# Side-chain replacements in a nanobody against a YgjP-like metallopeptidase

The starting design was a nanobody (VHH) modelled against a YgjP-like metallopeptidase domain-containing protein. All structures and binding effects here are model predictions, and experiments might show something different.

Target sequence: MTWADKDEFKACVHDWAKKLNVEVNHLSLRPMNNKWASCSTNGNLNYNTELLALERDLVEYVIVHELLHFSVPNHGKLWKVLMEAHLGDYQVLEARLKKTGLQDDPIQRGSDL

Starting nanobody: EVQLVESGGGVVQPGGSLRLSCAASGFTLGKYAMYWYRQAAGIERELIARISTEGKIYYVDSVKGRFTISRDNSENTMYLQMNSLRAEDTGLYYCAKVLVLSDPLEIKRIWGQGTLVTVSS

Here is the predicted structure of the unmutated complex.
């Protein structure tokens, strides 16, 4: 299921922020060349507008991934526990997200003709 | 050796149609989400359509109802059927594959060379 508009996306971010007890100062969607999401030094939370084109469960992984860094600055044991508590087997979502972009398969030569 | 080659661009009248092709080599196109972008003069490239690995499709509002993305796995090729073309559709059209890096929030795009579409009014 895809996103209806930017307002639906922003509502989802705010709902997750509430669940995670994270205070979001300013939230925007904007084009981004090199990232799905970022947080500026001023506490502005940015998400790539191209996320609106992706499947909802993958986007929620990105949302939660970024929001948890307000509380947990690295991907250590605590971050992993919190990700699992809120998203379940988040490694499946991460692998699916990486498959949309990574060359993780050996290239089949000439596709078996 | 991953390559994308766009073709099918040209000059058309307003209201006309074109079919763009994106031929992939070095990977199996149908196993990845694939994207169409366009770039008008003086403007940054913008996403206009996406097809997921599961065949789910996204269009930006400005092309919805006029453009159709599809793919042919036997030819390892993606298509963009463009109907009801308008002057504002003039630009370079690129297909792209998006790479998600080691950090799953970081991305990079592999582009084709682009194909020029000119809608003369």
């Amino acid at each position: 299921m895809t996103w209806a508009d930017k307002d639906e996306f922003k509502a989802c971010v705010h709902d997750w922020a509430k669940k995670l007890n994270v205070e979001v100062n300013h939230l925007s969607l904007r084009p981004m060349n090199n990232k799905w999401a970022s947080c500026s030094t001023n506490g502005n939370l940015n998400y790539n507008t191209e996320l609106l084109a992706l499947e909802r469960d993958l986007v929620e992984y990105v949302i939660v991934h970024e929001l948890l860094h307000f509380s947990v600055p690295n991907h250590g044991k605590l971050w992993k526990v919190l990700m699992e508590a809120h998203l379940g087997d988040y490694q499946v979502l991460e692998a699916r997200l990486k498959k949309t972009g990574l060359q993780d398969d050996p290239i089949q030569r000439g596709s078996d003709l | 050796e991953v390559q994308l080659v766009e073709s099918g661009g040209g000059v058309v009248q307003p209201g006309g149609s074109l079919r763009l092709s994106c031929a992939a080599s070095g990977f199996t196109l149908g196993k990845y989400a694939m994207y169409w972008y366009r770039q008008a003069a003086g403007i940054e490239r913008e996403l206009i359509a996406r097809i997921s690995t599961e065949g789910k499709i996204y269009y930006v509002d400005s092309v919805k109802g006029r453009f159709t993305i599809s793919r042919d796995n036997s030819e390892n090729t993606m298509y963009l059927q463009m109907n009801s073309l308008r002057a504002e559709d003039t630009g370079l059209y690129y297909c792209a594959k998006v790479l998600v890096l080691s950090d799953p929030l970081e991305i990079k795009r592999i582009w084709g060379q682009g194909t020029l579409v000119t809608v003369s009014s």

Residues are numbered sequentially along each chain, without an antibody scheme. In the binder's CDR3, L105 and I107 paired their backbones with target W36 and N34, while V100 and P104 lay against target K98. In CDR2, R50 and Y58 covered target L52 to L54, and Y32 in CDR1 met target L102. Binder Y37, L47 and R109 surrounded target E50.

Each round was compared with the parent, meaning the best design up to that point.

## Round 1: T53D+E106D

With T53D+E106D, predicted affinity rose. Binder T53 had lacked a steady partner, and E106 had only grazed target N34 and K35. The new aspartates formed salt bridges, D53 with target K99 and D106 with target K35, and binder E54 no longer sat near the like charge of target E55. Better charge matching probably helped, though neither replacement was tested alone. Both were carried forward.

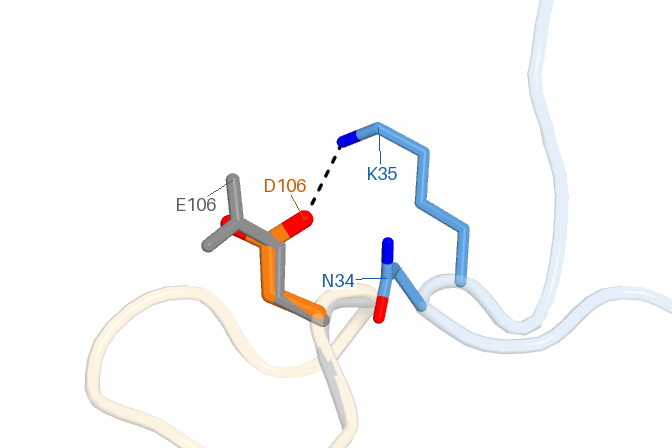
E106D beside target N34 and K35, with the old side chain gray, the new one orange and target residues blue. Each close-up shows one of several predicted models, with close polar atoms joined by dashes; some don't hold up in repeat predictions, and the text doesn't count them.

## Round 2: R50Y+Y58F

R50Y+Y58F sent predicted affinity sharply down, and the parent stayed. Binder R50 had hydrogen-bonded to the backbone of target A53 and rested on A53 and L54, with binder Y58 alongside on target L52 and A53. The variant could not be placed reliably, so its contacts are unknown. Losing the arginine's charge and hydrogen bond is one possible cause, but the missing hydroxyl at 58 may also have mattered.

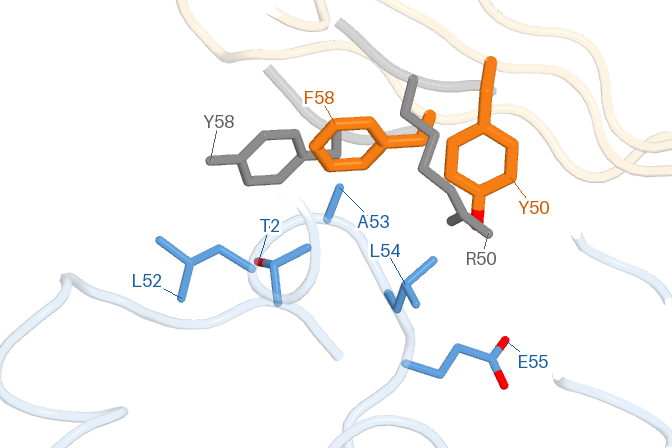
R50Y+Y58F with target T2 and L52 to E55.

## Round 3: Y58W

Predicted affinity rose with Y58W. The tryptophan kept the tyrosine's contacts with target L52 and A53, reached target T2 and added a hydrogen bond to the L52 backbone. An indole offers a broader face and an NH donor, which seemed to suit this mix of nonpolar side chains and accessible backbone. W58 joined the parent.

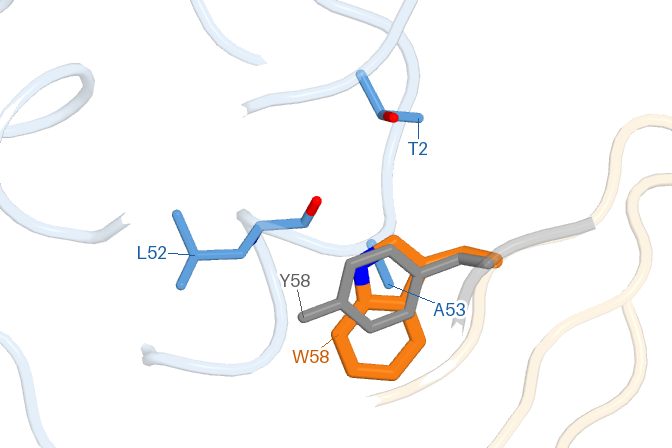
Y58W against target T2, L52 and A53.

## Round 4: V100I+D106Y

The CDR3 pair V100I+D106Y produced a large rise in predicted affinity. In the parent, V100 had leaned only on target K98. I100 also reached target W36, L97 and G101 and made a backbone hydrogen bond with G101, suggesting that the extra carbon filled spare room. Y106 lay against target K35 in place of the salt bridge.

Elsewhere, binder A33 gained a backbone hydrogen bond with target T100, and D53 traded its bridge to target K99 for contact with T100. The two contributions could not be separated here, and both replacements were kept.

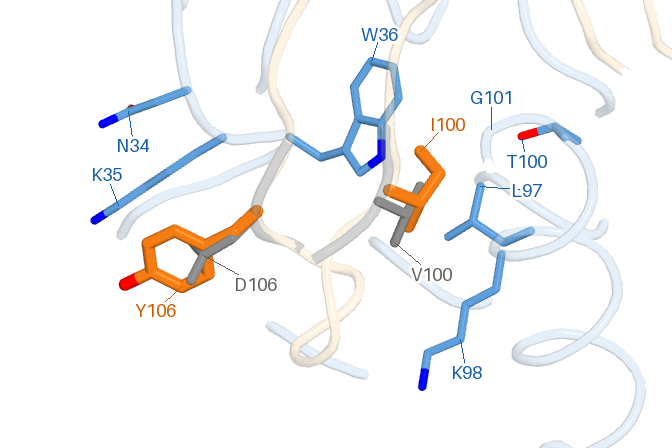
V100I+D106Y among target K35, W36, L97, K98 and G101.

## Round 5: A33E+Y106H

Predicted affinity fell steeply with A33E+Y106H, so neither was kept. Binder A33 had been bonded to the backbone of target T100, whereas E33 sat near the negative charge of target E55. H106 still touched target K35, as the tyrosine had. Binder D53 regained its bridge to target K99, but V98 and I100 came away from target W36. Repulsion at 33 is a plausible cause, although the histidine may have contributed.

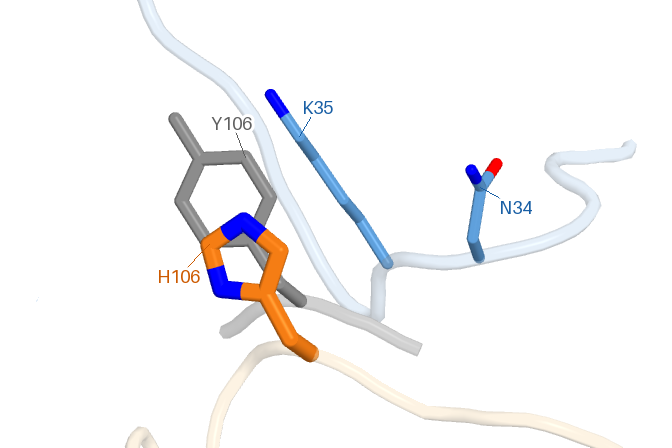
Y106H next to target N34 and K35.

## Round 6: L99S+Y106S

L99S+Y106S caused a large fall in predicted affinity and was dropped. Binder position 99 only skimmed target G101 and L102 with either side chain, while S106 swapped the ring's packing on target K35 for a hydrogen bond. Binder Y32, A33 and D53 all lost their hold on target T100, hinting that the loops had shifted together.

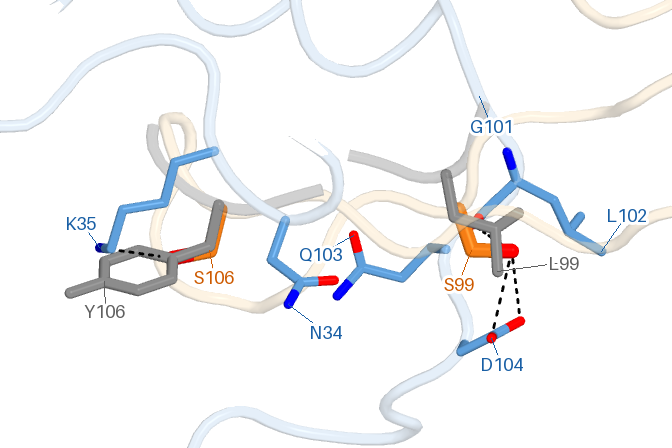
L99S+Y106S with target N34, K35 and G101 to D104.

## Round 7: F27R+T28R

After F27R+T28R in CDR1, predicted affinity fell. Both original residues had just brushed target D104. R27 lay on target D105 and hydrogen-bonded to its backbone, while R28 scarcely reached target I107. These contacts do not explain the fall, though F27 often supports the fold of CDR1 in nanobodies. The parent was retained.

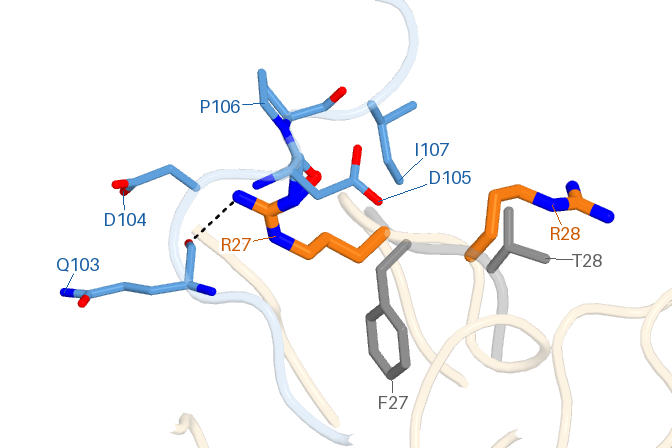
F27R+T28R along target Q103 to I107.

## Round 8: Y106Q

Y106Q left predicted affinity essentially unchanged, and Y106 stayed. The glutamine made only glancing contact with target N34 and K35, where the tyrosine had rested on K35. That packing apparently added little, which points indirectly to I100 as the more important replacement in round 4.

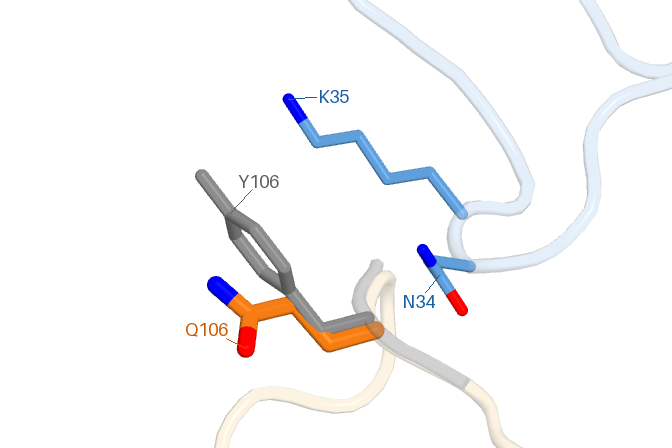
Y106Q beside target N34 and K35.

## Round 9: V98Y+L105V

A steep fall in predicted affinity followed V98Y+L105V. Y98 stayed on target W36 and added hydrogen bonds to target E50 and the L102 backbone. V105 kept its backbone pairing with target W36 and its contact with H65, but no longer reached V62. Binder I100 also lost its contact with target W36 and its bond to G101. A shorter side chain at 105, crowding at 98, or both may have outweighed the new bonds. The pair was discarded.

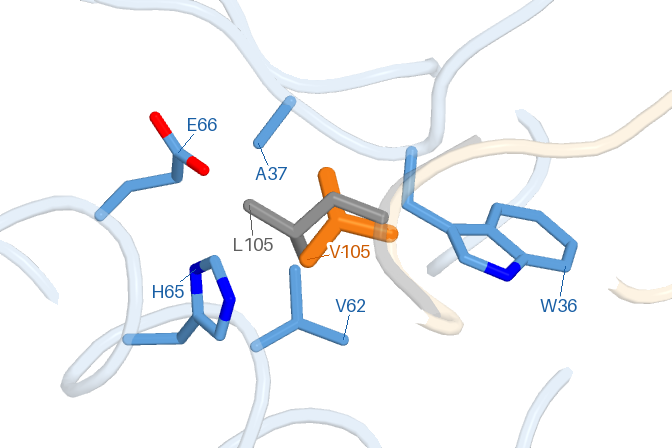
L105V near target W36, V62 and H65.

## Round 10: I107F

I107F lowered predicted affinity greatly, leaving the parent in place. The phenylalanine preserved the isoleucine's contacts with target N34 to W36 and added N33. However, binder V98 and I100 lost target W36, and W58 lost its hydrogen bond to target L52. The ring may have been too bulky to fit without displacing other parts of the interface.

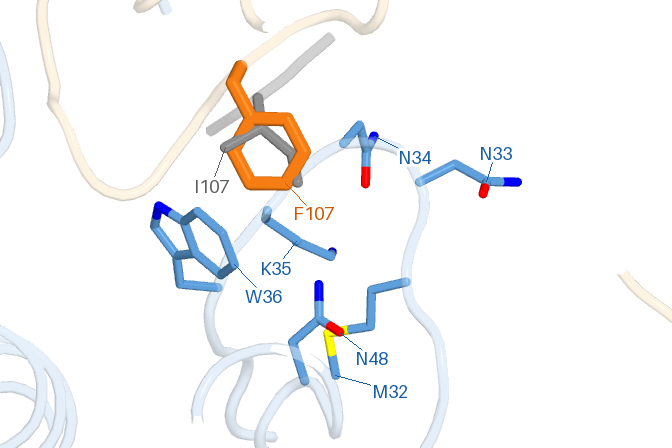
I107F with target M32 to W36 and N48.

## Round 11: I100L

Predicted affinity dropped sharply with I100L. The leucine still met target L97 and K98, but lost W36 and G101, including the backbone hydrogen bond. Since these side chains are isomers, shape was the likely issue: isoleucine branches next to the backbone, and leucine one carbon farther out. I100 was retained.

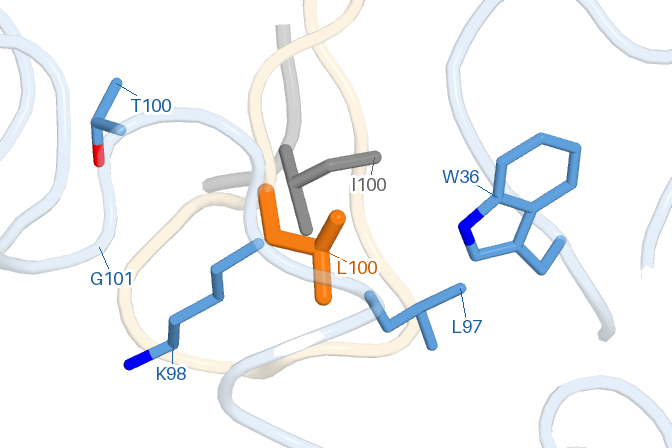
I100L among target W36, L97, K98 and G101.

## Round 12: L99S

On its own, L99S made predicted affinity fall heavily, and it was not kept. Both side chains had only faint contact around target G101 to Q103, so direct packing explains little. Binder Y32 lost target T100 and G101, and A33 lost its backbone bond to T100, much as in round 6. The leucine may have braced CDR1, and its removal could have been enough to cause that earlier fall.

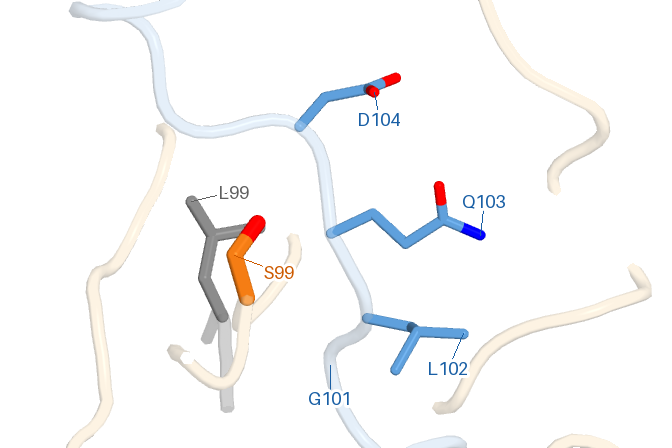
L99S alongside target G101 to D104.

## Round 13: W58M

With W58M, predicted affinity fell, so the tryptophan stayed. Methionine held on to target A53 but gave up T2, L52 and the hydrogen bond to the L52 backbone. A flexible hydrophobic chain seemed a poor substitute for a broad ring carrying a donor.

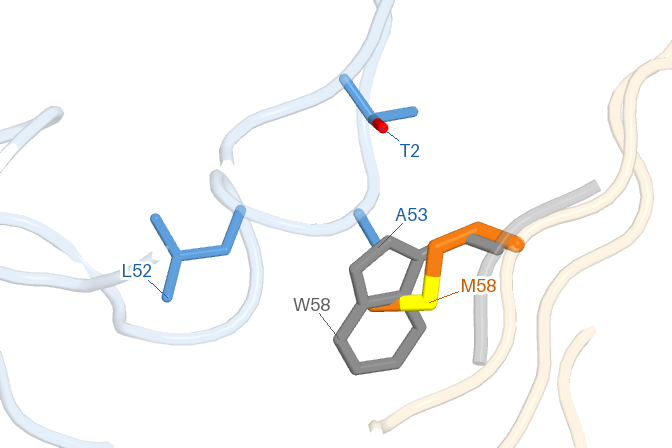
W58M against target T2, L52 and A53.

## Round 14: D103Y+L105A

D103Y+L105A brought predicted affinity far below the parent's and was set aside. Binder D103 had hardly touched target H65 and H75, while L105 had nestled against V62 and H65. No dependable binding geometry emerged for the variant. As in round 9, shortening L105 may have removed useful packing, but neither round isolated it.

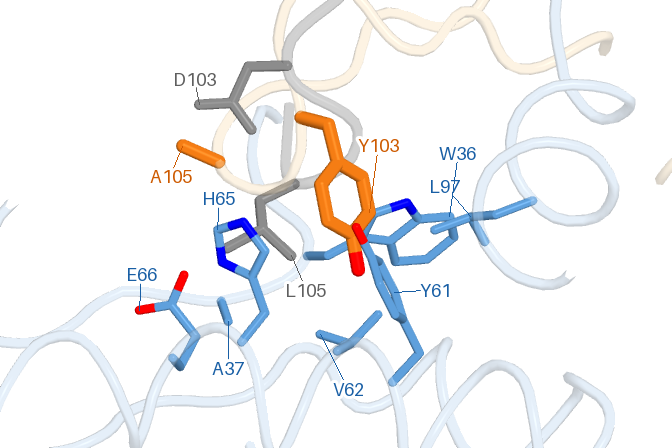
D103Y+L105A near target W36, Y61, V62 and H65.

## Round 15: G26Y

Predicted affinity held about level with G26Y, and the parent stood. The glycine had grazed target D104, and the tyrosine merely brushed target D105 and Q108. At this edge of the interface, the ring apparently found little to grip or obstruct.

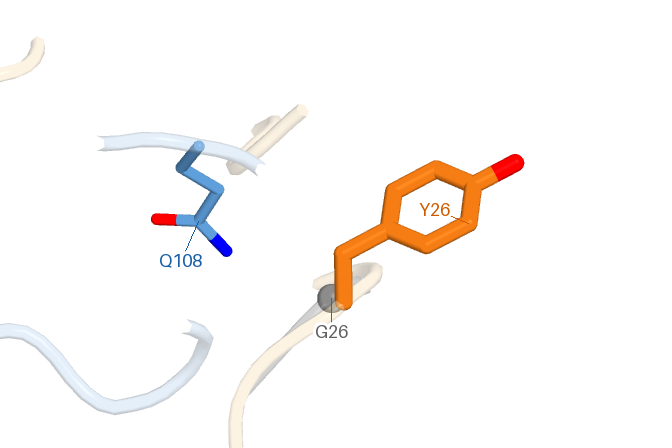
G26Y near target Q108.

## Round 16: Y35V+D53Y

For Y35V+D53Y, predicted affinity fell a long way, and neither was adopted. Binder Y35 had lightly touched target W36 and L54, while D53 had rested on target T100 near the like charge of E55. The modelled complex was too uncertain to read new contacts from. Lost support beneath the loops at 35 and excess bulk at 53 are both possible explanations.

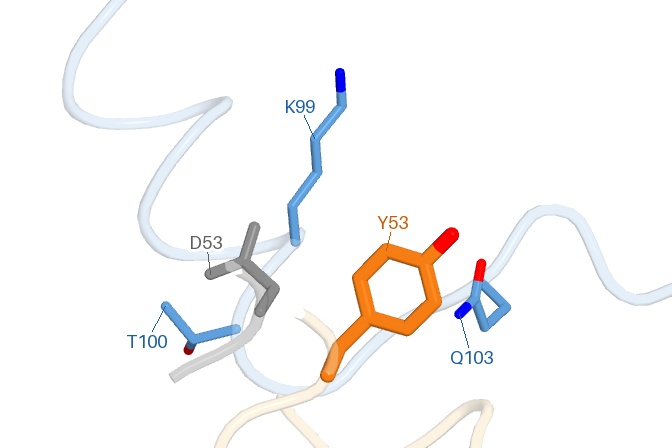
D53Y with target K99, T100 and Q103.

## The best design and what the target favors

The round 4 design ranked best overall, with predicted affinity far above the start. Relative to the starting sequence, it carried T53D+Y58W+V100I+E106Y.

Final nanobody: EVQLVESGGGVVQPGGSLRLSCAASGFTLGKYAMYWYRQAAGIERELIARISDEGKIWYVDSVKGRFTISRDNSENTMYLQMNSLRAEDTGLYYCAKVLILSDPLYIKRIWGQGTLVTVSS

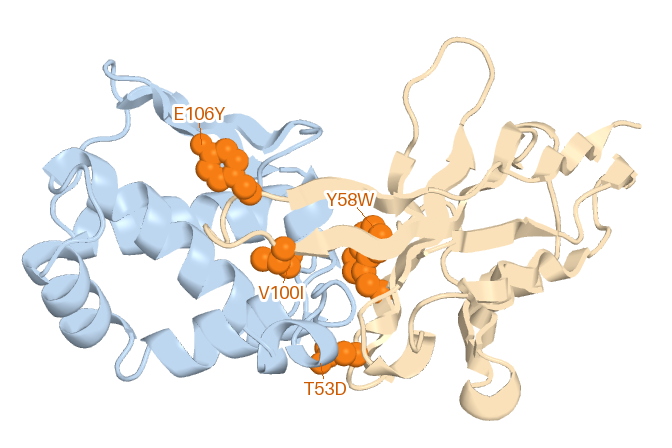
The whole final complex, with the target pale blue, the binder pale orange and side chains that differ from the start as orange spheres.

The predictions favor a CDR3 that pairs its backbone with target N34, W36 and G101 and supplies closely fitted aliphatic side chains. That means isoleucine at binder 100 and 107, and probably leucine at 105 against target V62 and H65. They also favor leucine at binder 99, apparently as support, and tryptophan at 58 over target L52 and A53.

Around this core, the best model matched target E50 with binder Y37 and R109, and target E55 with binder R50 and S52. Binder Y32 and a small A33 held the target loop beginning at T100. Evidence for binder D53 is weaker, since it arrived in a pair and later lost its salt bridge. Binder 106 tolerated glutamine, and 26 tolerated tyrosine.

The predictions argue against leucine at binder 100, phenylalanine at 107, serine at 99 and methionine at 58. Paired replacements also cast doubt on an acid at binder 33 and on removing R50. Added local contacts did not pay off in these models when they came with a looser hold on target W36 or T100.